# A minibinder against a bacterial L,D-transpeptidase domain

The target is a bacterial protein containing an L,D-transpeptidase catalytic domain.

Target sequence: MQIKNIFFLILFLCTPSFAVEKADQVLVEKAKHKLTLLKNGKVVGSYHVVFGSNPVDHKEQEGDERTPEGFYSLDAKNAKSAYYKSIHISYPNAKDLANAKRKGVSAGSAIMIHGQKNGFAAFEEQTQKFNWTLGCIALKNKDMDDLWNKIDVPTKIEIRP

The binder is a helical miniprotein of 92 residues.

Starting design: QDFPSKDDTLDEYQRALIMAEYVLDNYEELSEKDDNELMKFLRQYQPGEYANLFFILIKSARESEEIKKELFEHLEELKEYLEEQIKELKKQ

The site is formed mainly by target loops carrying Tyr83, Lys117, Phe120, Phe130 and Trp132, together with helical residues Ala122, Phe123, Gln126 and Thr127. Every structure and outcome here is computed, not measured. Each mutant is compared with the template, meaning the best design so far, and mutations always refer to the binder.

## Helices 3 and 4 against the aromatic surface

Q: His74, in helix 4, rests against target Ala122 and Phe123. What does His74→Asn do?

A: Predicted affinity holds steady, and the template stays. Asparagine reaches the same residues, so the ring seems dispensable. Binder Ile56 loses target Thr127 and binder Leu71 loses target Phe123, at no evident cost.

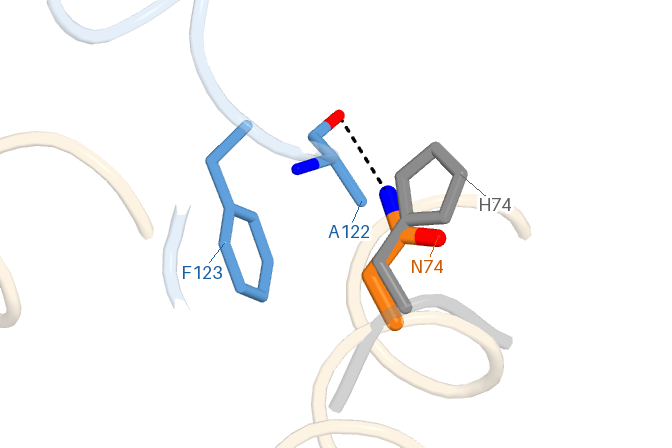
His74→Asn beside target Ala122 and Phe123, with the old side chain gray, the new one orange and target residues blue. Only one of the repeated predictions is pictured each time, with dashes for its possible hydrogen bonds; only those that persist from model to model count as bonds in the text.

Q: Leu53, in helix 3, sits among target Lys117, Phe120, Thr127 and Trp132. How does Leu53→Tyr fare?

A: The modelled interface deteriorates sharply. Tyrosine keeps those neighbours and hydrogen-bonds to the Lys117 backbone, but binder Phe54 loses target Phe120. The larger ring probably crowds a space suited to leucine.

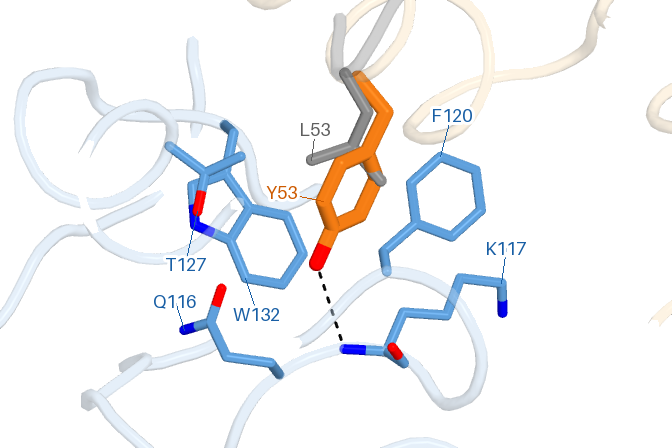
Leu53→Tyr with target Gln116, Lys117, Phe120, Thr127 and Trp132.

Q: Leu75, in helix 4, leans on target Phe123. What comes of Leu75→Phe?

A: Predicted affinity barely moves. The new ring only grazes Phe123, while binder Leu57 gains target Phe120 and binder Ile56 loses target Thr127. Placing one aromatic near another does not ensure that they stack.

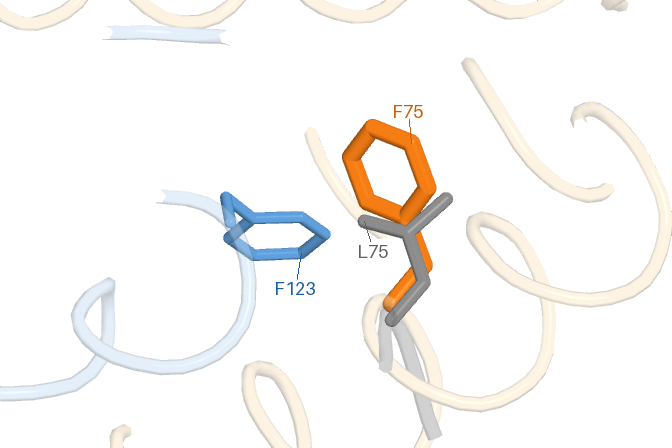
Leu75→Phe beside target Phe123.

Q: Ile56, in helix 3, lies against target Gln126, Thr127 and Phe130. What happens with its isomer, Ile56→Leu?

A: Predicted affinity falls. Leucine keeps the same partners, and binder Gln1 even gains target Tyr83, so the contacts do not explain the drop. Isoleucine's branch near the backbone may simply fit better.

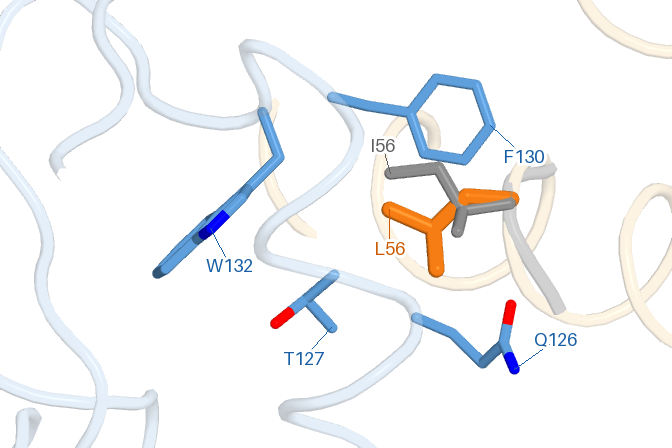
Ile56→Leu with target Gln126, Thr127, Phe130 and Trp132.

## The polar end of helix 3

Q: Glu49 forms a salt bridge with target Lys117, hydrogen-bonds to Tyr83 and lies against Tyr83, Thr133 and Leu134. What follows from Glu49→Asp?

A: The modelled interface improves, and this mutant becomes the template. Aspartate keeps the salt bridge and hydrogen bond, gives up Thr133 and nestles against Lys117 and Trp132. Binder Ile56 gains target Trp132, and binder Leu57 gains target Phe120. Being one methylene shorter, the acid may let helix 3 settle closer.

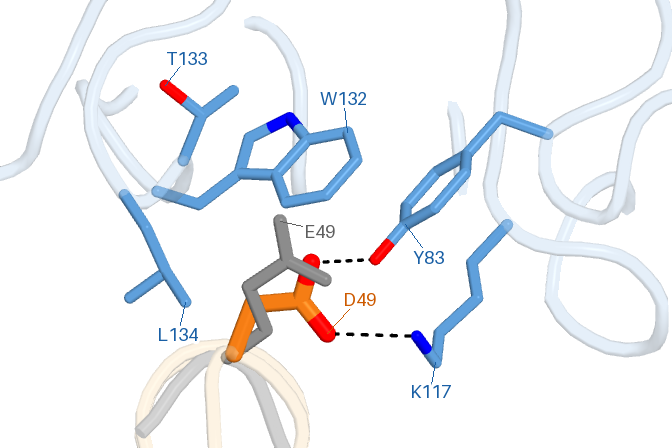
Glu49→Asp with target Tyr83, Lys117, Trp132, Thr133 and Leu134.

Q: Asn52 touches target Trp132 and hydrogen-bonds to its backbone. What about Asn52→Met?

A: Predicted affinity is essentially unchanged. Methionine still meets Trp132 but lacks the hydrogen bond, and binder Asp49 loses target Leu134. Nonpolar contact may compensate, or the bond may contribute little.

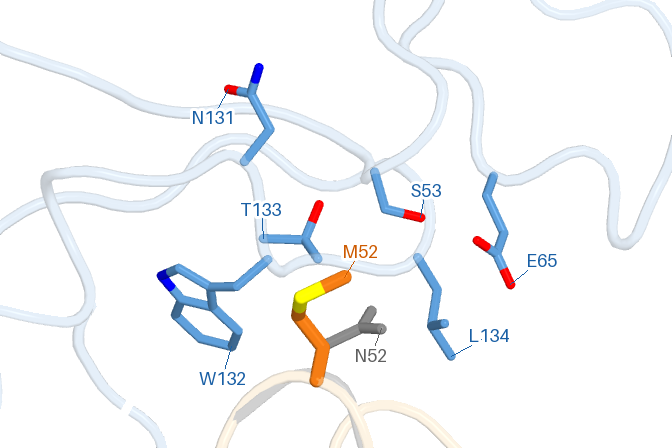
Asn52→Met with target Glu65, Trp132, Thr133 and Leu134 among the residues drawn.

## Helix 4 beside target Phe123

Q: Leu71 rests on target Phe123. What is the effect of Leu71→Ile?

A: Predicted affinity rises, so the template now carries Glu49→Asp/Leu71→Ile. Isoleucine only brushes target Phe123 and Gln126, while binder Leu78 gains contact with Phe123 and binder Leu57 loses target Phe120. The benefit may be indirect, through the way helix 4 sits.

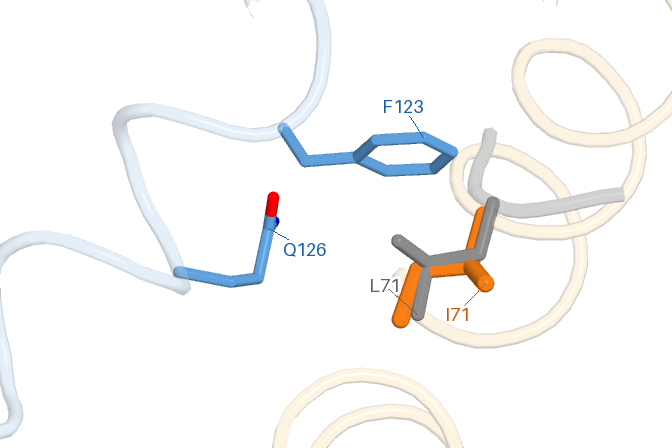
Leu71→Ile with target Phe123 and Gln126.

Q: His74 still meets target Ala122 and Phe123. How does His74→Asn behave on this template?

A: The modelled interface is no better or worse, and histidine stays. Asparagine keeps both neighbours and hydrogen-bonds to the Ala122 backbone, while binder Ile71 settles against target Gln126. An added hydrogen bond can be worth little, since its partners must give up bonds to water.

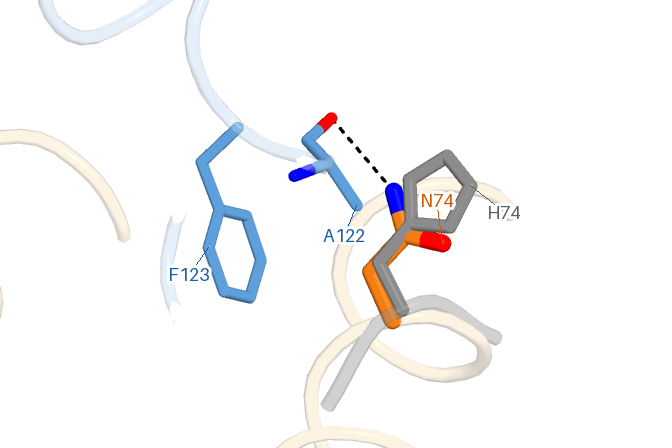
His74→Asn on the updated template, with target Ala122 and Phe123.

## Helices 1 and 3

Q: Tyr50, in helix 3, lies along target Lys117 and Phe120. What does Tyr50→Met bring?

A: Predicted affinity stays level. Methionine covers the same residues, and binder Glu12 picks up a salt bridge to Lys117. Nonpolar bulk appears sufficient here, without a ring or hydroxyl.

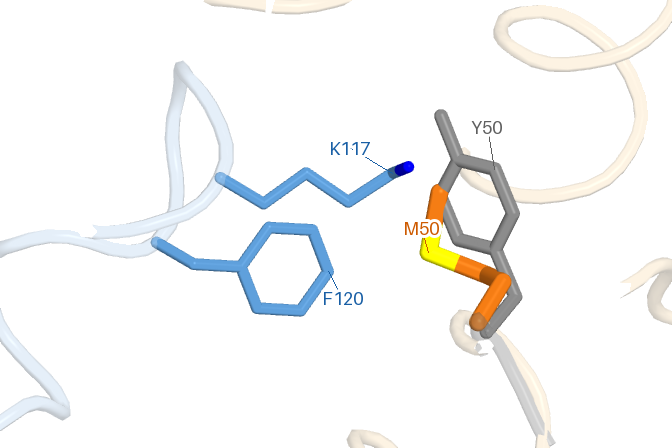
Tyr50→Met with target Lys117 and Phe120.

Q: Asp25, in helix 1, has no lasting contact with the target. What does the charge reversal Asp25→Lys do?

A: It makes no real difference to the modelled interface. Lysine also stays clear of the target, presumably too distant for its charge to matter.

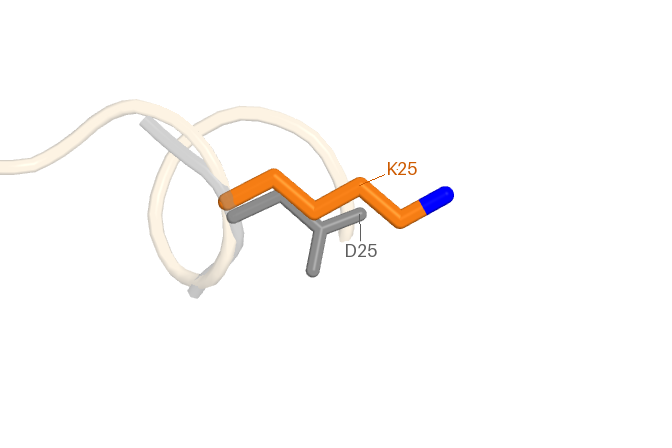
Asp25→Lys, with no target residue near enough to draw.

Q: Ile56 now touches target Gln126, Thr127, Phe130 and Trp132. How does Ile56→Lys compare?

A: The modelled interface deteriorates. Lysine retains Gln126 and Phe130 but loses Thr127 and Trp132. Taken with the leucine mutant, this suggests that isoleucine's shape matters as well as its nonpolar character.

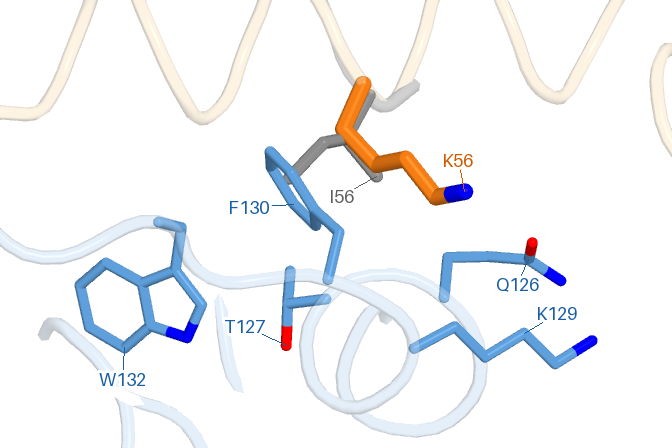
Ile56→Lys with target Gln126, Thr127, Lys129, Phe130 and Trp132.

Q: Phe54, in helix 3, sits against target Phe120. What results from Phe54→Met?

A: Predicted affinity falls, although methionine still reaches Phe120. Binder Glu12 gains a salt bridge to target Lys117, and binder Ile56 loses target Thr127. A flexible chain probably supports this surface less well than a rigid ring.

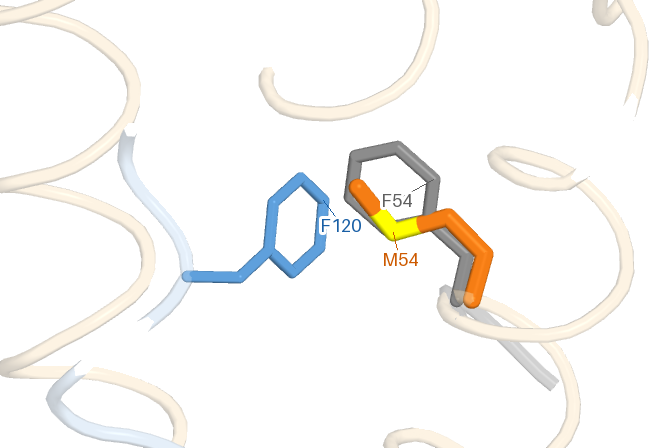
Phe54→Met beside target Phe120.

## The N-terminus and helices 1 and 4

Q: Gln1, in the N-terminal loop, grazes target Ser109. What happens with Gln1→Ser?

A: Predicted affinity remains about the same. Serine makes no persistent contact, suggesting that the original touch contributes little.

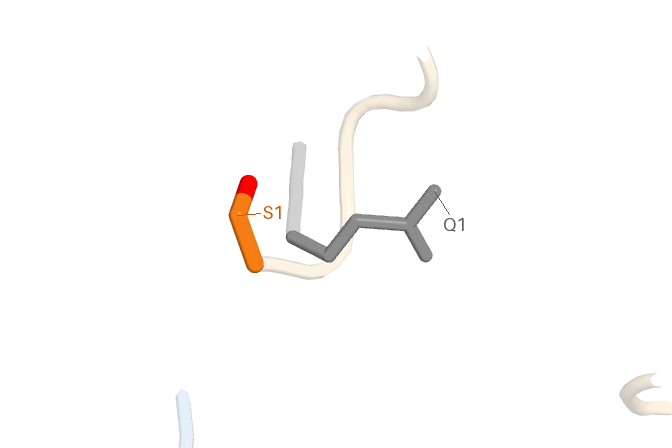
Gln1→Ser, with no target residue within drawing range.

Q: Tyr13, in helix 1, does not consistently touch the target. What comes of Tyr13→Ala?

A: The modelled interface is largely unaffected. Alanine makes no regular contact either, though this says little about the ring's value to the binder's own stability.

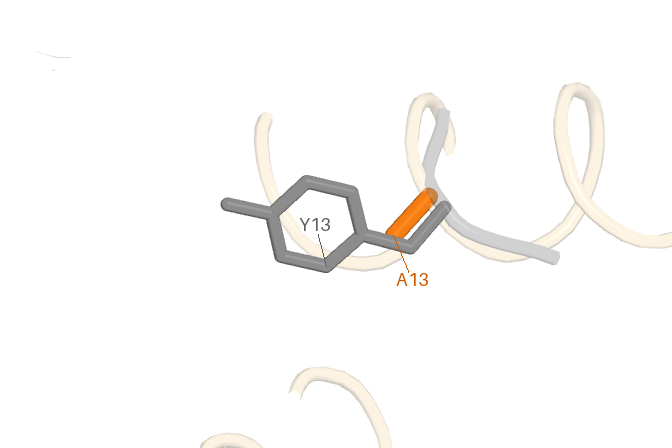
Tyr13→Ala, with no target residue close enough to show.

Q: Glu70, in helix 4, brushes target Gln126. How does Glu70→Thr fare?

A: There is no appreciable shift in predicted affinity. Threonine lets that faint contact go, so it is probably incidental.

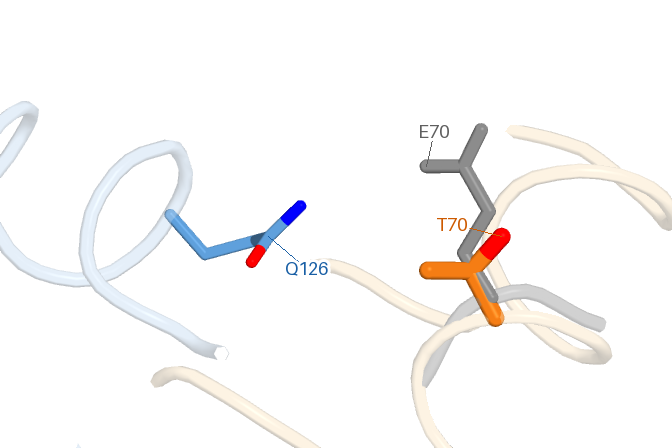
Glu70→Thr near target Gln126.

Q: The template still has Gln1 glancing off target Ser109. What about Gln1→Arg?

A: The modelled interface comes out much the same. Arginine skims target Ala110 instead. As with serine, the likely explanation is a mobile terminus with no firm partner.

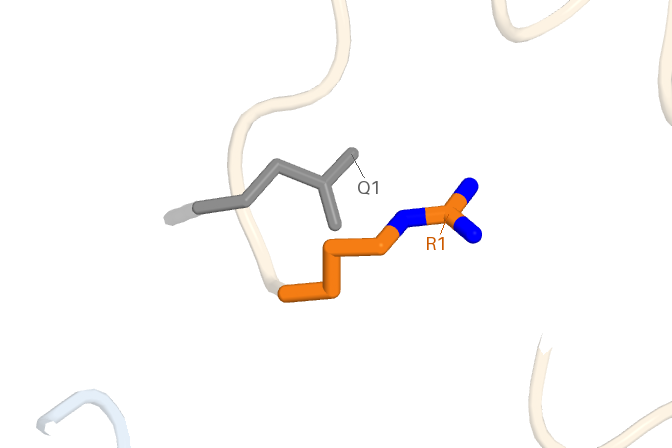
Gln1→Arg, with the old binder laid onto the new pose and no target residue near enough to draw.

## Helix 3 at target Phe120

Q: Leu53 remains among target Lys117, Phe120, Thr127 and Trp132. What does Leu53→Tyr do alongside Asp49 and Ile71?

A: Predicted affinity falls again, though less steeply. Tyrosine keeps those contacts and hydrogen-bonds to target Gln116 and the Lys117 backbone. On both templates, new polar bonds apparently fail to offset the extra bulk.

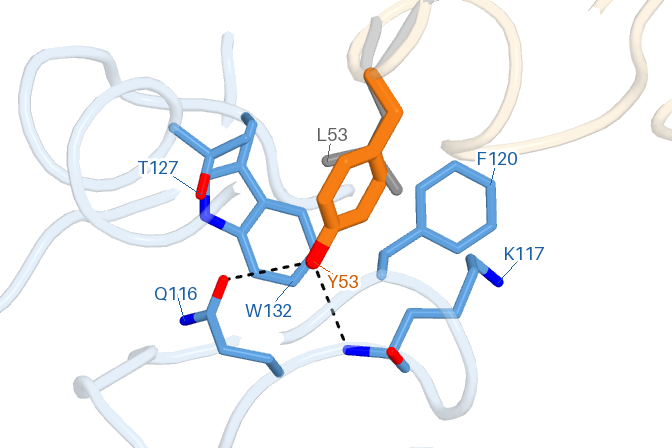
Leu53→Tyr on the updated template, with target Gln116, Lys117, Phe120, Thr127 and Trp132.

Q: Phe54 still lies against target Phe120. What follows from Phe54→Lys?

A: The modelled interface deteriorates severely. Lysine holds no stable target contact. Binder Ala16 and Met19 now meet target Phe120, and binder Lys59 meets target Phe130, while binder Leu78 and Tyr81 lose target Phe123 and Asn118, respectively. This rearrangement suggests that Phe54 helps seat the binder, a role methionine fills partly and a charged chain poorly.

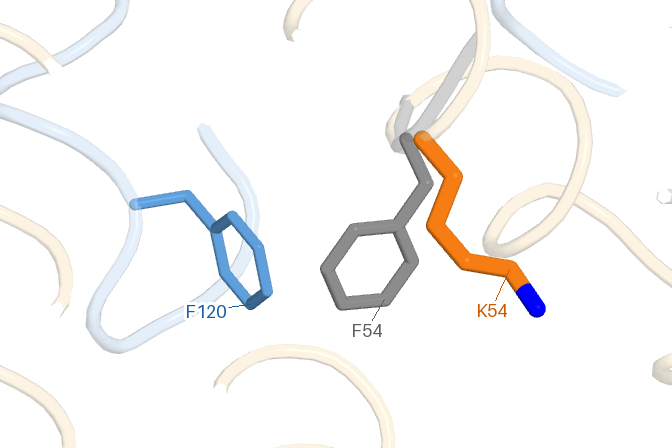
Phe54→Lys beside target Phe120.

## The whole interface

The best design carries Glu49→Asp/Leu71→Ile. Its predicted affinity is higher than the starting design's, and its interface is modelled with confidence.

Final design: QDFPSKDDTLDEYQRALIMAEYVLDNYEELSEKDDNELMKFLRQYQPGDYANLFFILIKSARESEEIKKEIFEHLEELKEYLEEQIKELKKQ

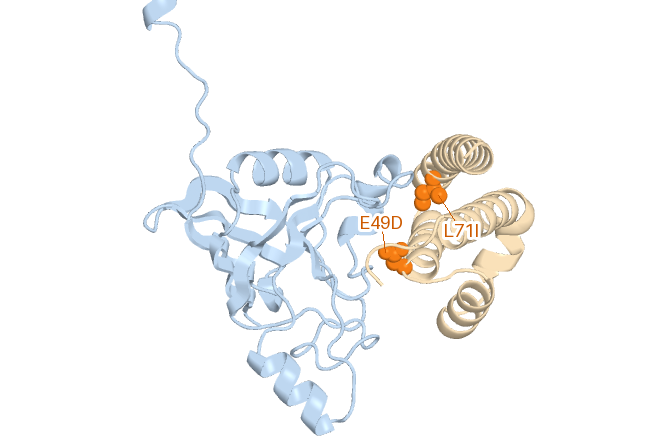
The final complex, with the target pale blue, the binder pale orange and the side chains that differ from the start as orange spheres.

The predictions favor a closely fitted, nonpolar face on helix 3: leucine at binder position 53 between target Phe120 and Trp132, phenylalanine at 54 against Phe120, and isoleucine at 56 across Gln126, Thr127, Phe130 and Trp132. At 49 they prefer the shorter acid, aspartate, paired with target Lys117 and Tyr83. At 71 they prefer isoleucine to leucine, beside the target Phe123 ring that binder Leu57, Leu75 and Leu78 cover. Binder Arg43 forms a salt bridge with target Glu65, but its importance is untested.

Binder positions 50, 52, 74 and 75 accept the alternatives tried, as do the outlying positions 1, 13, 25 and 70. The models argue against tyrosine at 53, methionine or especially lysine at 54, and leucine or lysine at 56. At the centre of this site, they favor a side chain of the right shape over one that adds hydrogen bonds.